# Mutating a minibinder against a DnaJ domain-containing protein

The target is a DnaJ domain-containing protein from Lactococcus lactis.

Target sequence: MDYDRRWDSRNLYIILGVREVSTFSEIKNQYKFLSKKYHPDVATEANSGAIMKKINWAWDEIKKEQENY

Starting binder sequence: SAADEAKIPEVEAMIARAKAGDTSVLDAMTDDELQDWPMAFALVIEEIDRNSPAGRRRMKDLMDMHEEFMDTVHRVKARKAAQ

Predicted starting complex, target first:
């Protein structure tokens, strides 16, 4: 097919700030850390909501890859 | 954004300095401060026209640089923890 699917997969890791070789446990811990950092209750940045949506999307996609049935 | 784009050459410089044995900038960063750097990559990449060959080339270059940066950070933190 084409390589756009690989680019999307790499983007998930970039959004979460992890390496491609990171374990699922490491990625989950990173997601928890980012959720605290950009949470609307504590975030001071104007774009934190958009960043939080991006983080949640990347996490949901990573979970789908790990929960392959 | 322009602020996120400005971070890219700084990351490139951090990687180059670390390769030369100078990890001082990375050593000084907290985990919280470090997270601004990979997020800048994500935000810059989102704005690239992925349907053009030039855009796809820049995306690949940024993704490769991000991976090298995260490898560098990992090595620096692991080495410092062993001291």
């Amino acid at each position: 097919m084409d390589y756009d699917r690989r680019w999307d997969s790499r983007n998930l890791y970039i959004i979460l700030g992890v390496r491609e070789v990171s374990t699922f446990s490491e990625i989950k811990n990173q997601y928890k850390f980012l959720s605290k950092k950009y949470h609307p209750d504590v975030a001071t940045e104007a774009n934190s909501g958009a960043i939080m949506k991006k983080i949640n999307w990347a996490w949901d996609e990573i979970k789908k890859e790990q929960e392959n049935y | 954004s322009a602020a996120d784009e400005a971070k890219i050459p700084e990351v490139e410089a951090m990687i180059a300095r670390a390769k030369a044995g100078d990890t001082s900038v990375l050593d000084a960063m907290t985990d919280d401060e470090l997270q601004d750097w990979p997020m800048a990559f994500a935000l810059v990449i989102e704005e690239i026209d992925r349907n053009s060959p030039a855009g796809r080339r820049r995306m690949k270059d940024l993704m490769d640089m991000h991976e090298e940066f995260m490898d560098t950070v990992h090595r620096v933190k692991a080495r410092k923890a062993a001291q």

All structures and binding outcomes here are computed predictions, not measurements.

## Design 1: R56→F and E67→Y

Problem: What happens to binding if we give the starting binder R56→F and E67→Y?

Solution: Predicted binding gets weaker. F56 rests against target W7, as R56 does. Y67 trades a salt bridge with target R10 for a hydrogen bond to its backbone and packing against Y13 and E20. Binder D64 also loses its bridge to R10, suggesting that this arginine needs an acidic partner. The starting binder remains the reference, our best design so far.

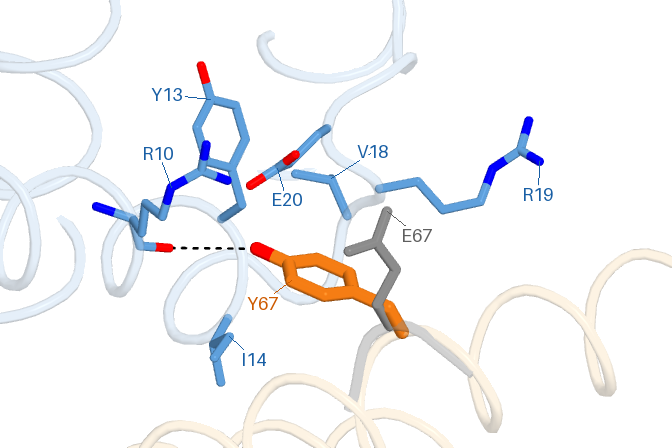
E67→Y near target R10, Y13 and E20, with the old side chain gray, the new one orange and target residues blue. These views use one predicted model apiece and draw its polar contacts as dashes; the text follows the consensus of the predictions, so the two can differ.

## Design 2: M59→Y and M70→I

Problem: What do M59→Y and M70→I do to binding?

Solution: Decline. The predicted loss is large. The methionines lie against target W7 and R19, respectively. Their stiffer replacements may fit poorly, but the complex cannot be modelled reliably enough to tell.

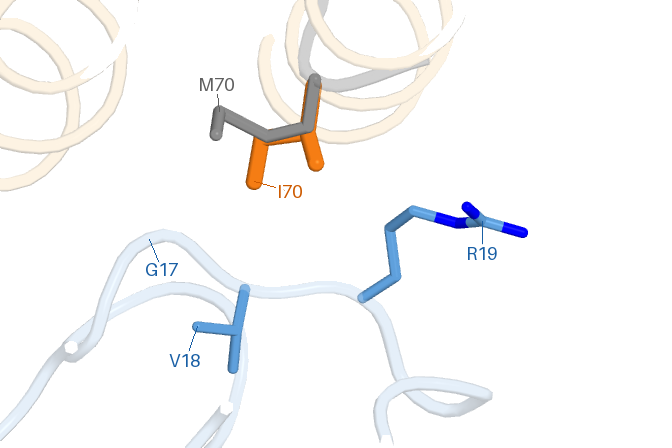
M70→I beside target G17, V18 and R19.

## Design 3: R57→K

Problem: If we introduce R57→K, should the binder improve?

Solution: No, expect no meaningful change. Both side chains are positive, and neither consistently touches the target. Elsewhere, binder E67 exchanges its salt bridge with target R10 for a hydrogen bond to the target's E20 backbone. The reference stays.

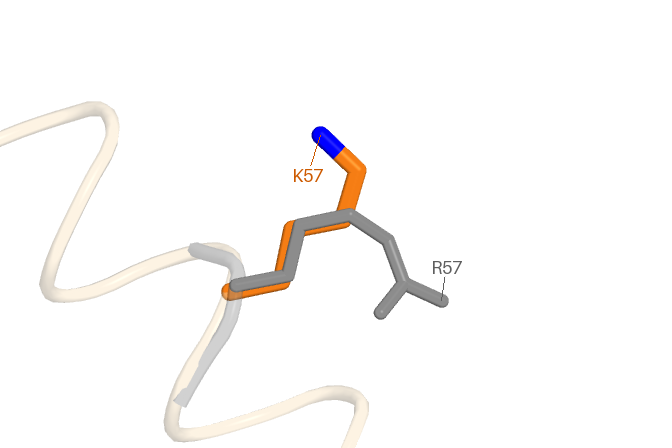
R57→K, with no target residue close enough to draw.

## Design 4: D31→E and M70→F

Problem: How does binding respond to D31→E and M70→F?

Solution: It is predicted to weaken. Either acid at 31 only grazes target F33. F70 contacts target V18 as well as R19, but binder I45 and M63 both lose target I14. That hydrophobic packing may matter more than the added contact.

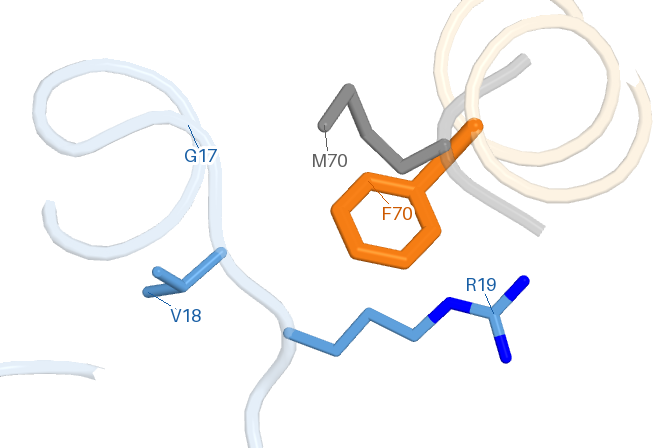
M70→F beside target G17, V18 and R19.

## Design 5: L43→F and H74→P

Problem: Which word describes the effect of L43→F and H74→P?

Solution: Decline, predicted to be steep. In the reference, L43 meets target K54 and H74 meets target R19; the variant has no trustworthy placement. Proline may disrupt helix 4, or phenylalanine may crowd the interface.

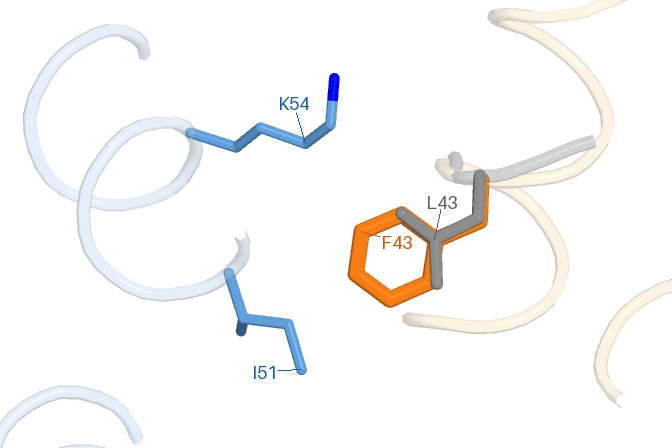
L43→F near target I51 and K54.

## Design 6: E46→D

Problem: Should we expect E46→D to improve the binder?

Solution: No, expect about the same binding. The shorter acid still forms a salt bridge with target K54, which may explain the tolerance. Binder D32 shifts its contact from target K37 to F33. The mutation is not kept.

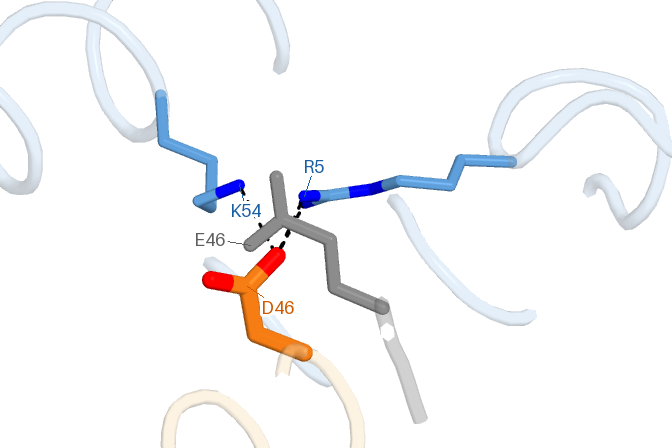
E46→D near target R5 and K54.

## Design 7: D4→S

Problem: What happens to binding if we go with D4→S?

Solution: Predicted binding improves, and this becomes the reference. Position 4, in helix 1, makes no lasting target contact before or after. In helix 3, binder D32 and D36 gain packing against target F33, while D32 loses its bonds to target K37. The effect is presumably indirect; the contacts do not explain it.

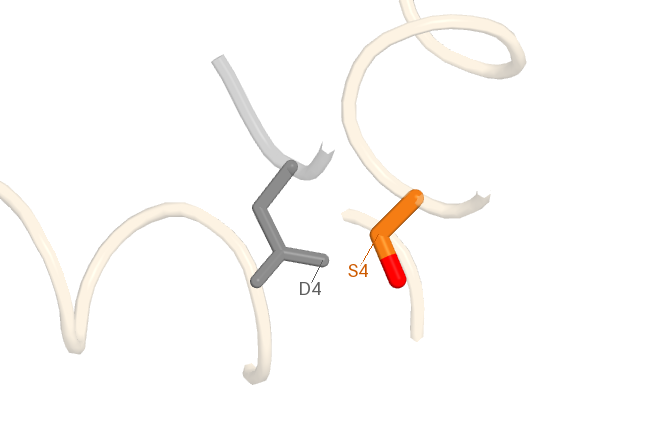
D4→S, with no target residue close enough to draw.

## Design 8: E46→D and K80→R

Problem: What is the binding consequence of E46→D and K80→R?

Solution: None, or nearly none, is predicted. D46 preserves the packing and salt bridge with target K54, and neither residue at 80 engages the target steadily. Charge seems more important than length at 46. Neither mutation is kept.

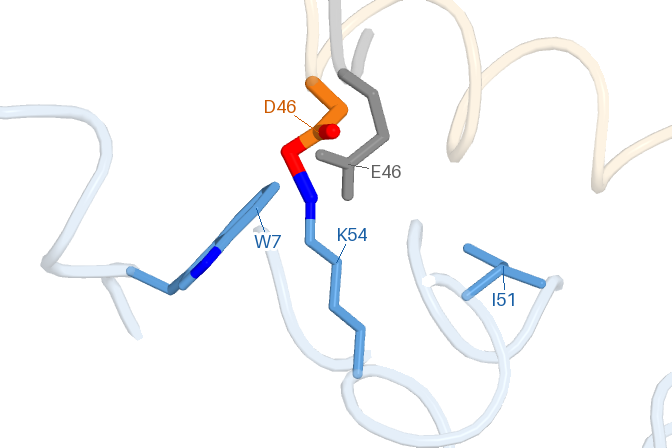
E46→D near target W7, I51 and K54.

## Design 9: P38→A and T72→I

Problem: If we introduce P38→A and T72→I, should the binder improve?

Solution: Yes, improvement is expected, and both join D4→S in the reference. A38 gives up proline's contact with target G17, while position 72 has no steady partner either way. Binder D31, D32 and Q35 gain contacts with target F33, K37 and L34, respectively. Alanine may stabilize helix 3, but neither mutation is tested alone.

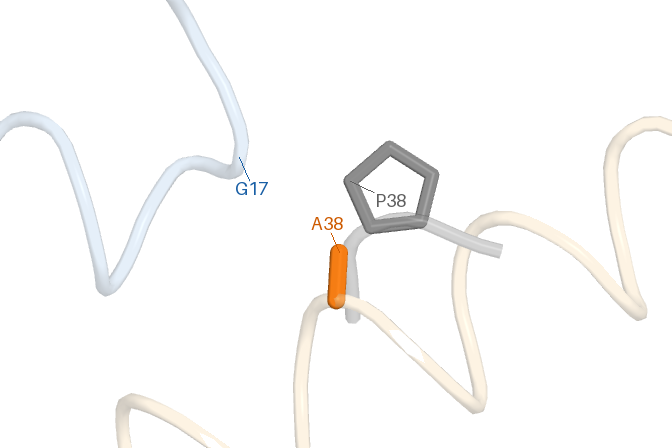
P38→A beside target G17.

## Design 10: E46→V and E67→L

Problem: What happens to binding with E46→V and E67→L?

Solution: Predicted binding gets much weaker. V46 nestles against target N11 and I15 but cannot form the salt bridge to K54. L67 loses glutamate's contacts with target R19 and E20 and only brushes R10. Hydrophobic packing seems a poor substitute for these polar interactions.

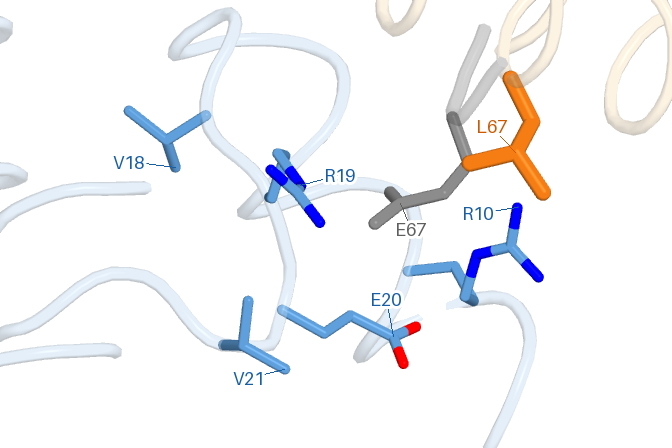
E67→L near target R10, R19 and E20.

## Design 11: D64→L

Problem: Which word sums up the effect of D64→L?

Solution: Decline, and a large one is predicted. D64 forms a salt bridge with target R10, whereas leucine is uncharged and hardly reaches it. Binder E67 also loses its hold on target E20. This single mutation suggests that the charge pair is important.

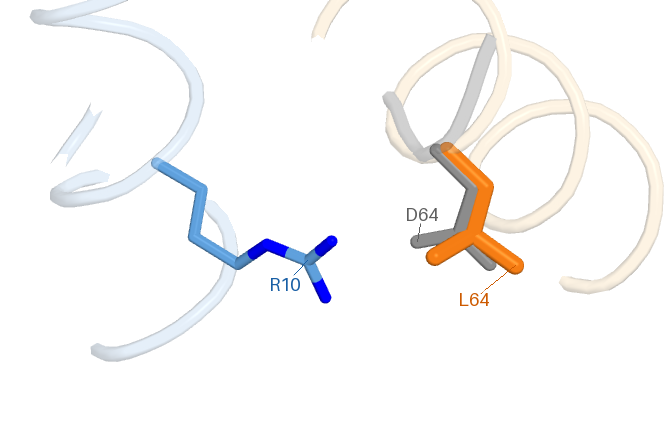
D64→L beside target R10.

## Design 12: M63→Q and D71→E

Problem: Should we expect M63→Q and D71→E to improve the binder?

Solution: Yes, expect better binding; both enter the reference. Q63 keeps methionine's contacts with target R10 and I14, leaves W7, and adds hydrogen bonds to D8 and N11. The longer E71 retains the salt bridge with target R19 and now also lies against it. An amide plausibly suits the polar patch facing 63, though either mutation could supply the gain.

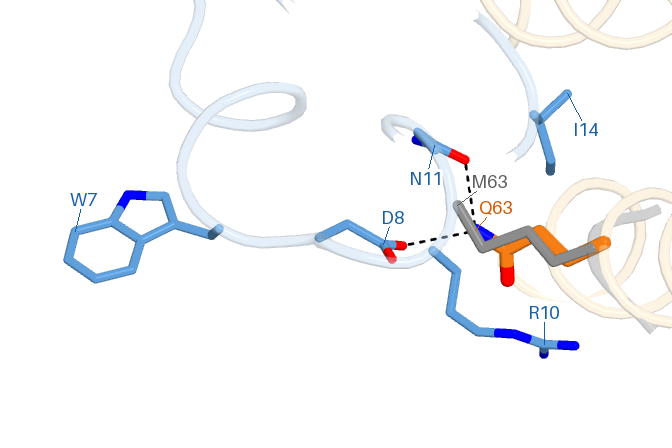
M63→Q among target W7, D8, R10, N11 and I14.

## Design 13: E46→Q and Q63→K

Problem: How does binding respond to E46→Q and Q63→K?

Solution: It is predicted to weaken. Q46 reduces the salt bridge with target K54 to a hydrogen bond. K63 loses the bonds to target D8 and N11, and binder D64 loses its bridge to target R10. Both mutations add net positive charge, probably unwelcome opposite basic residues.

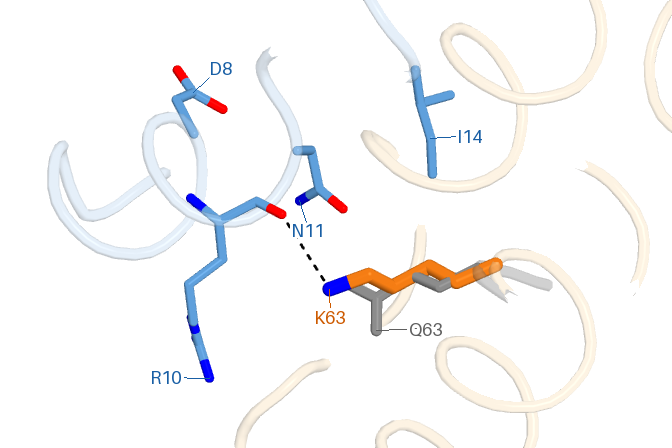
Q63→K among target D8, R10, N11 and I14.

## Design 14: D36→A and H66→N

Problem: What do D36→A and H66→N do to binding?

Solution: Decline is the prediction. A36 removes a charge close to the similarly negative target E45, but sacrifices a salt bridge with target K37. N66 still touches target I14, although binder A42 no longer does. Either loss could contribute.

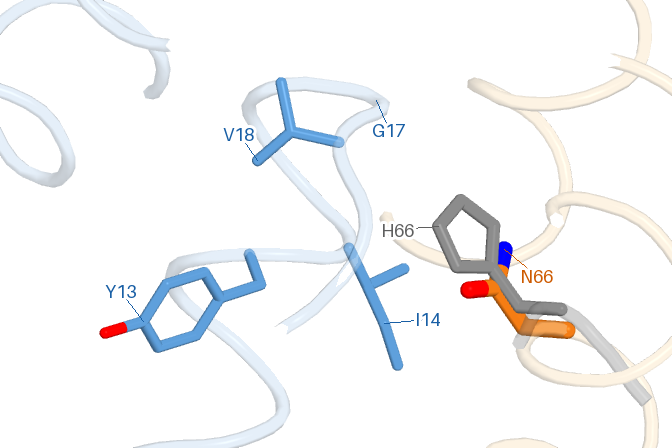
H66→N near target Y13, I14, G17 and V18.

## Design 15: H66→R

Problem: If we introduce H66→R, should the binder improve?

Solution: No, expect a sharp decline. R66 keeps the contact with target I14 and adds hydrogen bonds to the target backbone at Y13 and V18. However, binder A42 and I45 both lose I14, and E71 loses its packing against target R19. The long arginine may gain its bonds at the expense of the surrounding fit.

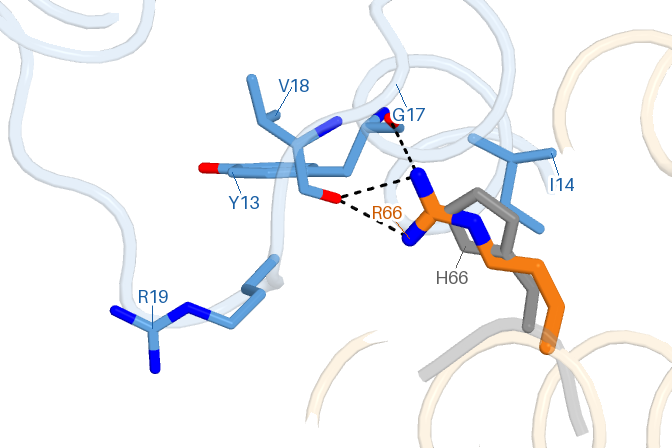
H66→R near target Y13, I14, V18 and R19.

## Design 16: A42→M

Problem: What happens to binding if we go with A42→M?

Solution: Predicted binding is roughly unchanged. Alanine touches target I14 and I15, while methionine touches I15 and K54, apparently an even exchange. The reference keeps A42.

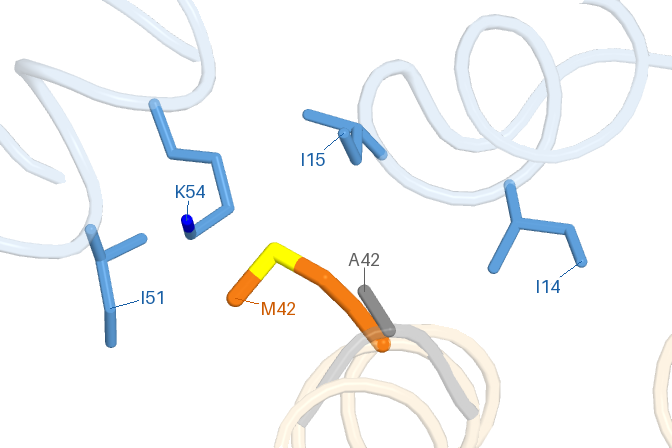
A42→M among target I14, I15, I51 and K54.

## The resulting binder

Design 12 is the best overall, carrying D4→S, P38→A, M63→Q, D71→E and T72→I. It is predicted to bind far better than the starting binder, with a confidently modelled interface.

Final sequence: SAASEAKIPEVEAMIARAKAGDTSVLDAMTDDELQDWAMAFALVIEEIDRNSPAGRRRMKDLQDMHEEFMEIVHRVKARKAAQ

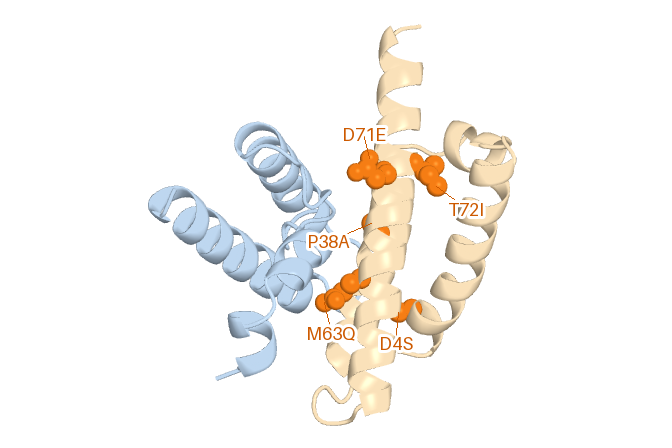
The final complex, with the target pale blue, the binder pale orange and mutated side chains as orange spheres.

## What this target wants from a binder

The predictions favor acids on helices 3 and 4 facing the target's basic residues: binder D32 and D36 opposite K37, glutamate or aspartate at 46 opposite K54, D64 opposite R10, and E71 opposite R19. The evidence is cleanest for D64.

They also favor preserved packing, with binder A42, I45 and H66 around target I14, M39 against target Y38 and I51, and Q35 along target F33 and L34. The preferred design has a neutral amide at 63 and keeps E67 bonded to the target's E20 backbone. Positions outside the interface can matter too, as S4 shows.

The predictions argue against leucine at 64, arginine at 66, and combinations that neutralize interface acids. Replacing M70 or putting proline at 74 also looks risky, though both appear only in paired mutations. Weigh each new contact against those it displaces.